How does a small protein grip a surface that mixes exposed strand backbone, aromatic rings and charged loops? Backbone needs hydrogen-bond partners, rings favor nonpolar company, and charges are costly to pull out of water. The target that poses this problem is a bacterial DNA-binding protein, or possibly one domain of it. Every structure, gain, loss and tie described here is computed rather than measured.

Target sequence: MNDKGGSILVAAFDAEFPYDYSAGRYASYFFKKLKEEKKIMGIRCPKCERVFVPPRPACGYCFVKNTDWVDLGDEGTLWGYTVVQFPFLDPLTGLERPIPYGYGFIELKGASSRLQHFVTAPDLNKLRIGMKMKAVFREERKGDLTDILYFQAMEE

Starting minibinder, 92 residues: GTITMKMRREFAERLVRLLEEFNRRHGEDGSFEIEVEVEDDDDDDTVTVEVTLSVANGELPESAKSALLDQLDAVDEDGELFFLFEPFLASH

In silico complex, binder last:
């Protein structure tokens, strides 16, 4: 493991295990709050006040430990997306998602970074940058990112 | 395979920089190639980004995966681009 003060290790917490955060206290807290309270938590840098989601132990701009957890709510805006037209299995669940489906970047209110997740609308052809999005949660949550089923376009 | 994404311009600039750096470091091994094309949309602040990954043996080498993760960690101050590559990296 890298001897970089532990913060980069947690931030890079093993990409091959994005939903298994047993080695990362920050990831464990994030998923516990998601599972138990339906809260999407970010973490704030005490120096520049940037709020990171997914949570990072250290601020890459200020080089200090992030310390304050923030409830980001369940609404944000669409910053990027793709519509996937070919099937592939989710490597963590082994399940196939019906095509077509949306995948995108959501800026939650109060966050300084974006969360990647599935996105949907009644008509995927009407997805557009800047669209308001709301998280839809699984009823019986497991403590991983699939506890958010998708972000849904908020019709106006 | 090719992934087409619509993005805010400023967000796309970060993605393109990362992917071009990755390709420069690892594309010379001949085991894979990442092509990135950007086209302006009718909306001034929106671009379309096309990313094509071509892999000689159908799998991205473990050394290239590790190098990408290290490069992401070194340049991604927000920690958000890390998850962009999970579907690519986990597809084999």
């Amino acid at each position: 493991m890298n001897d970089k003060g532990g913060s980069i290790l947690v931030a890079a917490f093993d990409a091959e295990f994005p939903y298994d955060y047993s080695a990362g206290r920050y990831a464990s807290y994030f998923f516990k709050k998601l599972k138990e309270e339906k809260k999407i938590m970010g973490i704030r840098c005490p120096k520049c006040e940037r709020v990171f989601v997914p949570p990072r132990p250290a601020c890459g701009y200020c080089f200090v430990k992030n310390t304050d957890w923030v409830d980001l709510g369940d609404e944000g805006t669409l910053w990027g997306y793709t519509v996937v037209q070919f099937p592939f299995l989710d490597p963590l669940t082994g399940l196939e998602r019906p095509i077509p489906y949306g995948y995108g970047f959501i800026e939650l209110k109060g966050a300084s970074s974006r969360l990647q997740h599935f996105v949907t609308a009644p008509d995927l052809n009407k997805l557009r940058i800047g669209m308001k999005m709301k998280a839809v949660f699984r009823e019986e949550r497991k403590g991983d990112l699939t506890d958010i089923l998708y972000f849904q376009a908020m019709e106006e | 395979g090719t992934i087409t994404m619509k993005m805010r311009r400023e967000f796309a600039e970060r993605l393109v920089r990362l992917l071009e750096e990755f390709n420069r470091r690892h594309g010379e091994d001949g085991s894979f190639e990442i092509e990135v094309e950007v086209e302006d949309d009718d909306d001034d602040d929106t671009v379309t980004v096309e990313v094509t990954l071509s892999v000689a043996n159908g799998e991205l080498p473990e050394s290239a995966k590790s190098a990408l993760l290290d490069q992401l960690d070194a340049v991604d101050e927000d920690g958000e681009l890390f998850f962009l590559f999970e579907p690519f990296l986990a597809s084999h």

The binder's first strand pairs with the target at Trp79, Tyr81 and Thr82, while an acidic loop and the third helix cover the neighboring surface. Each trial makes its swaps in the best design so far, initially this one, and is compared with it.

Trial 1 changes phenylalanine 83 to leucine and leucine 84 to lysine. The former rests on target Pro18, Pro54 and Gln116, the latter on target Phe105. Predicted affinity is much lower, and both swaps are dropped. No reliable pose emerges, but a charge placed against a nonpolar ring may be costly.

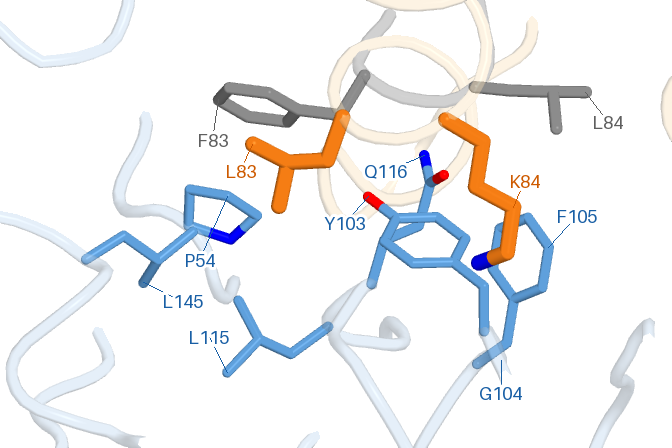
Phenylalanine 83 to leucine and leucine 84 to lysine near target Pro54, Phe105 and Gln116, with old side chains gray, new ones orange and target residues blue. In every panel, a dashed line is a polar contact in that particular model; a bond that most other predictions lack is treated as absent in the text.

Trial 2 swaps methionine 7 to arginine, aspartate 76 to glutamine and glutamate 77 to arginine. Binder Met7 grazes target Trp79, Gly80 and Ile129, Asp76 grazes target Arg56, and Glu77 lies against target Gly60 and Tyr61. The variant is predicted to bind far worse and is discarded. Its placement is uncertain, though added positive charge near target Arg56 could be unfavorable.

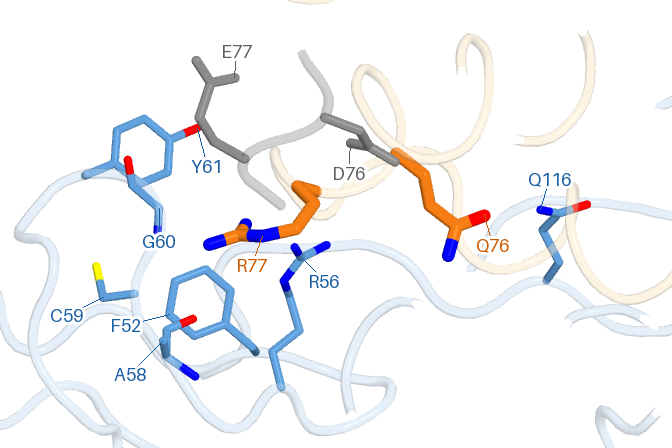
Glutamate 77 to arginine and aspartate 76 to glutamine, overlaid on the earlier pose near target Arg56, Gly60 and Tyr61.

Trial 3 combines aspartate 76 to glutamate, phenylalanine 82 to tyrosine and glutamate 86 to methionine. The first residue brushes target Arg56, and the others contact target Ala15. Predicted affinity decreases, so none is kept. Without a dependable pose, the cause stays open.

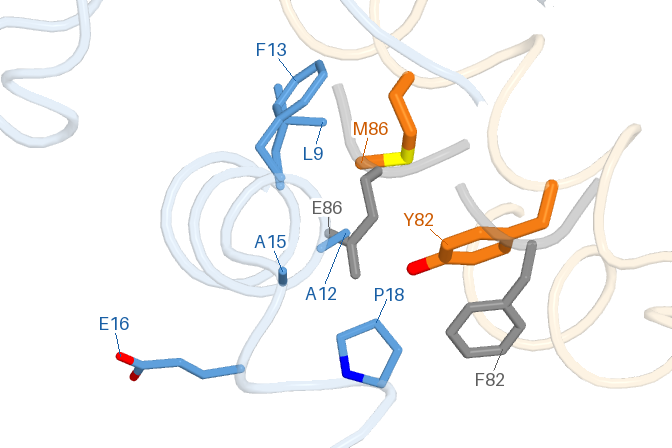
Phenylalanine 82 to tyrosine and glutamate 86 to methionine beside target Ala12, Ala15 and Glu16.

Trial 4 takes glutamate 10 to tyrosine and glutamate 86 to aspartate, residues that lean on target Trp79 and Ala15, respectively. The pair is expected to reduce affinity and is set aside. The model cannot place this binder confidently, so there is no evidence that the new ring stacks on the tryptophan.

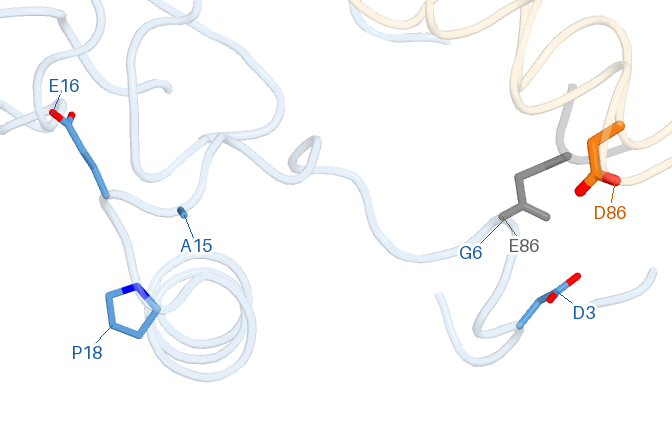
Glutamate 86 to aspartate near target Ala15, Glu16 and Pro18.

Trial 5 makes glutamate 77 to glutamine, phenylalanine 83 to asparagine and glutamate 86 to lysine. These positions meet target Gly60 and Tyr61, the patch around target Pro54, and target Ala15, in that order. Predicted affinity falls sharply, and the starting design stays. The pose is unresolved, but polar asparagine may cover a largely nonpolar patch poorly.

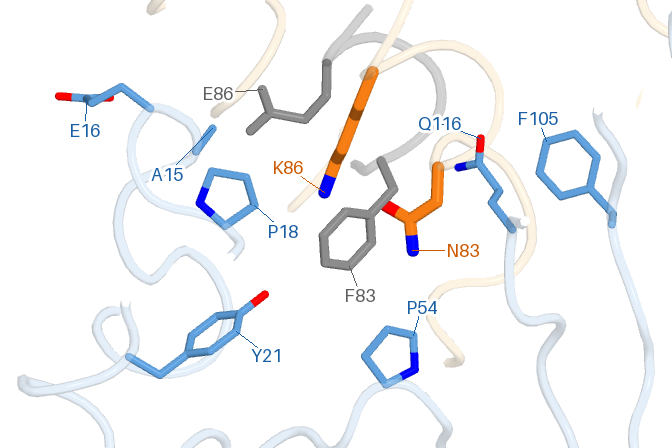
Phenylalanine 83 to asparagine and glutamate 86 to lysine, overlaid on the earlier pose near target Ala15, Pro18 and Pro54.

Trial 6 swaps lysine 6 to valine, aspartate 78 to serine and alanine 90 to methionine. Binder Lys6 pairs backbones with target Tyr81, Asp78 hydrogen-bonds to target Tyr61 and forms a salt bridge with target Arg114, and Ala90 has no steady partner. This design is predicted to bind worse and is not retained. No trustworthy pose results, although losing the aspartate's polar contacts is a plausible cost.

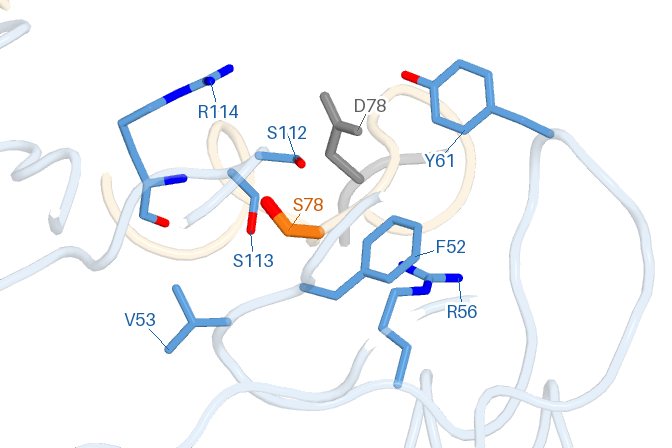
Aspartate 78 to serine, overlaid on the earlier pose near target Tyr61 and Arg114.

Trial 7 changes arginine 14 to lysine, near the like-charged target Arg114, and leucine 84 to isoleucine, against target Phe105. Predicted affinity is far lower, and both are rejected. With no firm pose, one can only suggest that isoleucine, which branches close to the backbone, suits this helix position less well.

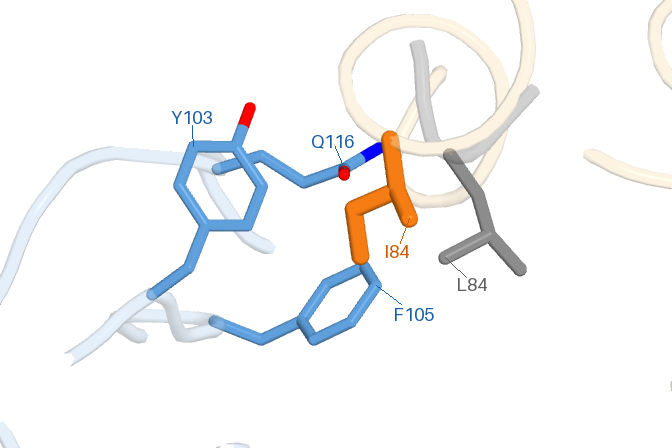
Leucine 84 to isoleucine, overlaid on the earlier pose near target Tyr103 and Phe105.

Trial 8 pairs aspartate 73 to glutamine with phenylalanine 82 to glycine. The aspartate forms a salt bridge with target Arg56, and the phenylalanine touches target Ala15. The swaps are expected to reduce affinity and go no further. The pose is in doubt, but glycine offers no side chain for packing and may loosen the helix.

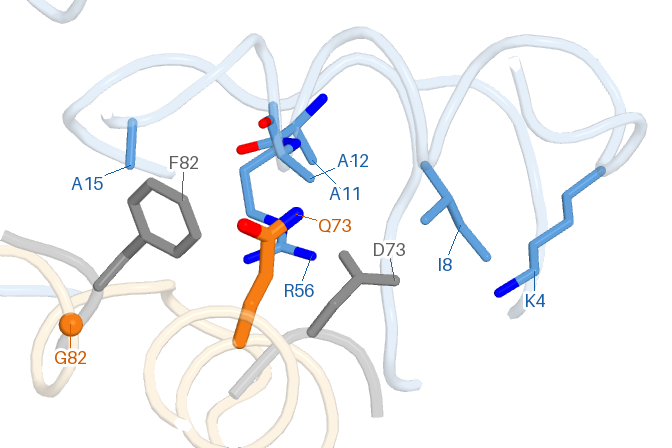
Aspartate 73 to glutamine and phenylalanine 82 to glycine, overlaid on the earlier pose near target Ala15 and Arg56.

Trial 9 swaps phenylalanine 11 to methionine and aspartate 70 to arginine. The ring sits against target Trp79 and Phe105, while the aspartate has no lasting contact. Predicted affinity is lower, so neither is adopted. Binder Met11 reaches the same rings and Arg70 skims target Ala15, but the binder shifts. It loses its salt bridges to target Arg56 and Arg114 and the packing of its Glu77 on target Tyr61, which may explain the decline.

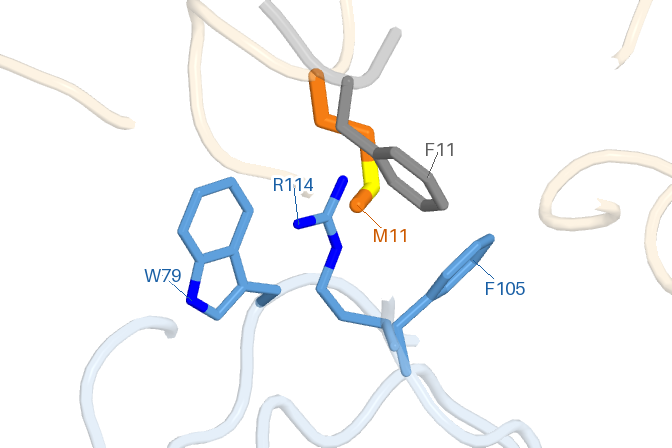
Phenylalanine 11 to methionine beside target Trp79, Phe105 and Arg114.

Trial 10 takes aspartate 76 to leucine, at the fringe of target Arg56, and glutamate 86 to asparagine, against target Ala15. The variant is predicted to bind worse and is left behind. No convincing pose is available to explain why.

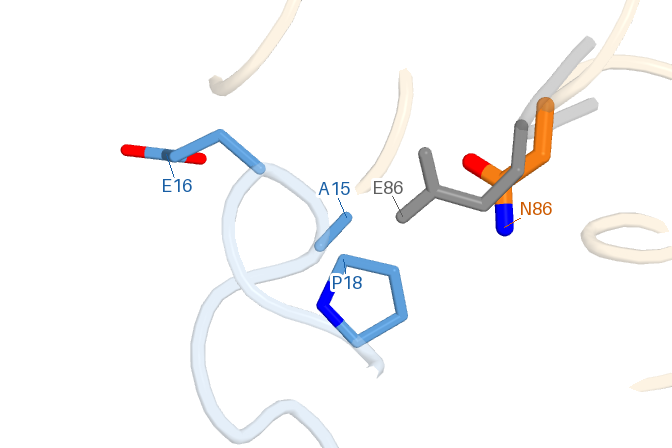
Glutamate 86 to asparagine, overlaid on the earlier pose near target Ala15 and Glu16.

Trial 11 changes arginine 8 to asparagine and glycine 79 to glutamate. The arginine pairs backbones with target Trp79 and lies against it and target Ile129, while the glycine just reaches target Arg56. Predicted affinity decreases, and the starting design remains. The pose is uncertain, though another acid may be hard to accommodate in this already acidic binder loop.

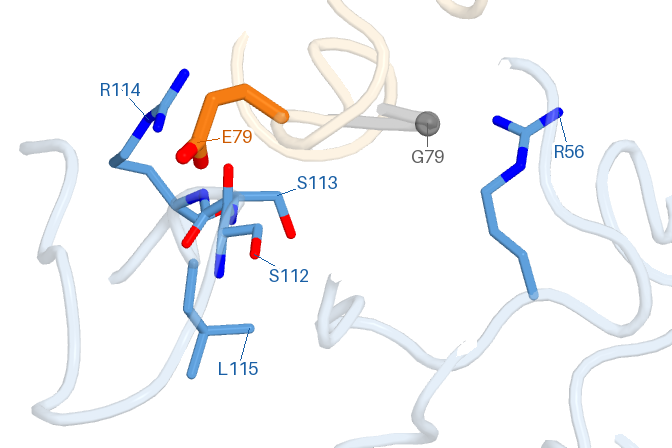
Glycine 79 to glutamate, overlaid on the earlier pose near target Arg56 and Arg114.

Trial 12 swaps glutamate 77 to glutamine and proline 87 to alanine. The glutamate contacts target Gly60 and Tyr61, and the proline has no stable partner. The pair is expected to enhance affinity, and this becomes the best design so far. Binder Gln77 hydrogen-bonds through its backbone to target Arg56, bonds to the backbone of target Gly60 and stays against target Tyr61, while Ala87 grazes target Phe88. The pose shifts, giving up the salt bridges to target Arg56 and Arg114 but bringing binder Leu81 onto target Phe105 and binder Phe83 onto target Leu9. An amide can donate hydrogen bonds, unlike a carboxylate, and alanine may relax the helix. Either could help, but trial 5 shows that this glutamine is no guarantee.

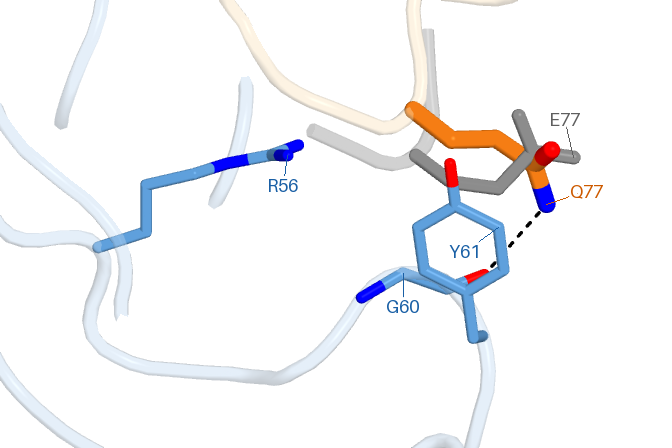
Glutamate 77 to glutamine beside target Arg56, Gly60 and Tyr61.

Trial 13 combines arginine 8 to proline, glycine 79 to valine and phenylalanine 83 to proline. The arginine still pairs with target Trp79, the glycine skims target Arg56, and the phenylalanine now touches target Ile8, Leu9 and Gln116. Predicted affinity increases greatly, and all three are carried forward. Binder Pro8 loses the backbone bond but rests on target Trp79, Val79 nestles against target Trp79 and Phe105, and Pro83 meets target Ala11 and Ala12. As the pose moves again, binder Asp78 pairs backbones with target Arg114 and binder Arg14 leaves that like charge, although binder Glu80 approaches target Glu16. Compact nonpolar side chains may let the surfaces fit more closely, but no swap can be credited alone.

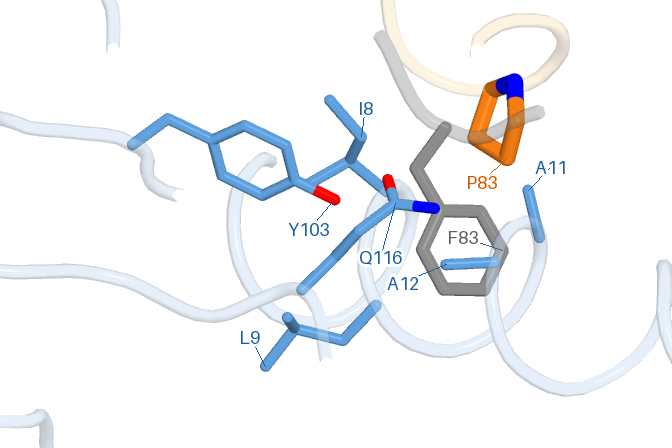
Phenylalanine 83 to proline near target Ile8, Leu9, Ala11 and Ala12.

Trial 14 makes threonine 46 to valine and glutamate 80 to aspartate. The threonine touches target Ile129, and the glutamate, close to target Glu16, bonds through its backbone to target Gln116. Predicted affinity is essentially unchanged, so the swaps are not taken up. Those contacts persist, and binder Leu84 gains contact with target Ile8. Similar shape at one position and equal charge at the other probably account for the tie.

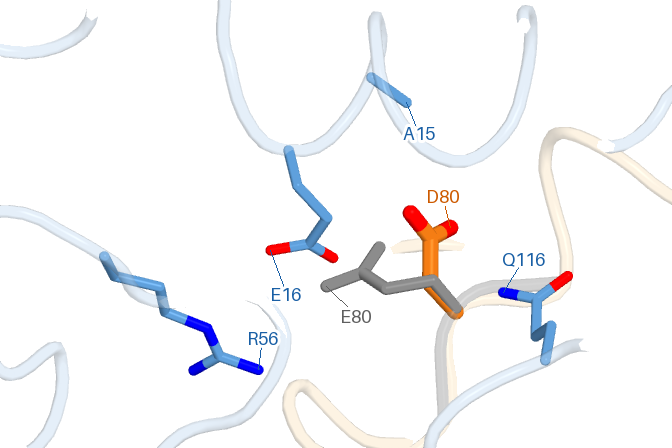
Glutamate 80 to aspartate near target Glu16 and Gln116.

Trial 15 swaps lysine 6 to arginine, glutamine 77 to aspartate and valine 79 to glycine. The lysine lies along target Tyr81 and Ile129, the glutamine meets target Arg56, Gly60 and Tyr61, and the valine covers target Trp79 and Phe105. The design is predicted to bind much worse and is dropped. It has no reliable pose, but removing the valine's packing and restoring an acid at position 77 are plausible causes.

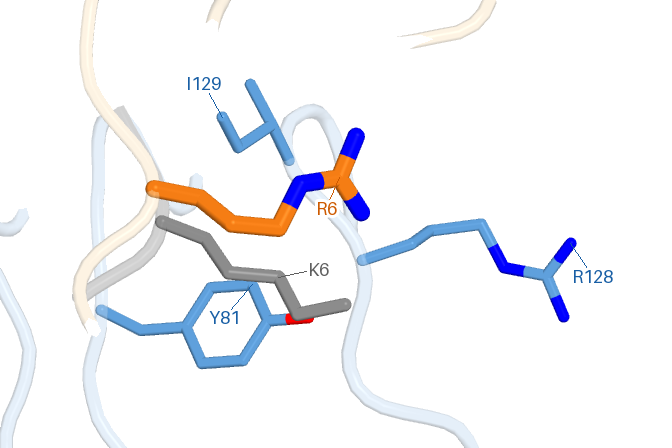
Lysine 6 to arginine near target Tyr81, Arg128 and Ile129.

Trial 16 changes proline 8 to phenylalanine, on target Trp79, and glutamate 80 to serine, near target Glu16 and Gln116. Predicted affinity is far lower, and neither is kept. Binder Phe8 regains the backbone bond to target Trp79 and reaches target Ile129, while Ser80 keeps the bond to target Gln116 and removes the like-charge pairing. Yet the pose shifts and binder Pro83 leaves target Ala11. The contacts explain so large a drop poorly, though proline's rigidity may have mattered.

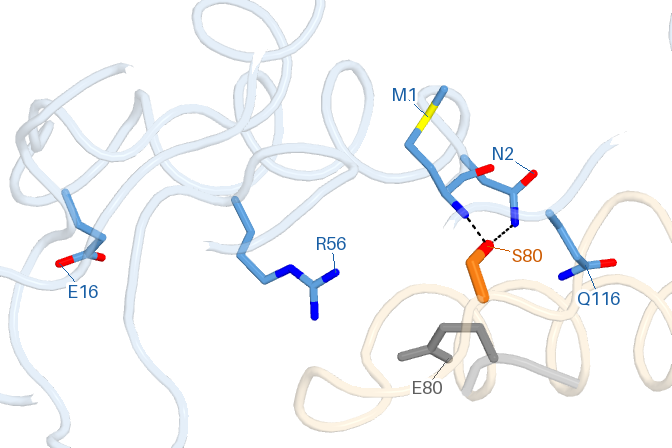
Glutamate 80 to serine near target Glu16, Arg56 and Gln116.

The best design overall comes from trial 13. It carries Pro8, Gln77, Val79, Pro83 and Ala87, has a confidently modelled interface, and is predicted to bind far better than the start.

Final sequence: GTITMKMPREFAERLVRLLEEFNRRHGEDGSFEIEVEVEDDDDDDTVTVEVTLSVANGELPESAKSALLDQLDAVDQDVELFPLFEAFLASH

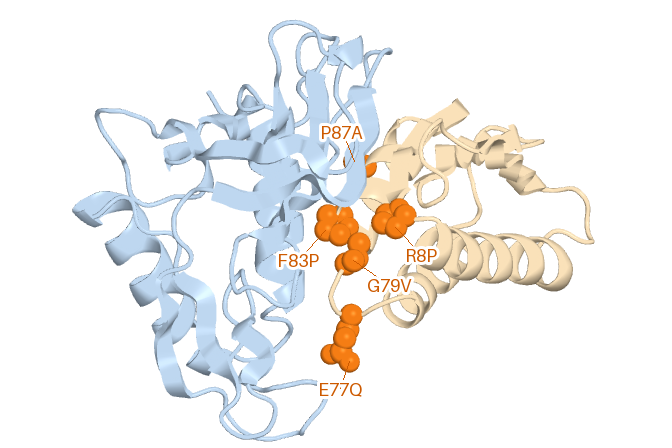
The whole final complex, with the target pale blue, the binder pale orange and side chains that differ from the start as orange spheres.

The predictions favor a binder whose Thr4 and Lys6 hydrogen-bond to target Thr82 and Tyr81, and whose nonpolar Pro8, Phe11 and Val79 gather around target Trp79, with the valine also covering target Phe105. In the binder's loop, they favor a neutral amide at 77 and aspartate at 78, both against target Tyr61, plus backbone bonds to target Arg56, Arg114 and Gln116. In its third helix, they favor compact Pro83 against target Ala11 and Ala12, Leu84 on target Thr82 and Tyr103, and small Ala87 by target Phe88. Binder positions 46 and 80 appear to tolerate close substitutes.

Because swaps always come in groups, the cautions are tentative. The predictions disfavor designs with charge at binder positions 77, 79 or 84, isoleucine at 84, asparagine at 8 or 83, or phenylalanine in place of Pro8. Overall, they favor close nonpolar packing and backbone hydrogen bonds, even at the expense of salt bridges.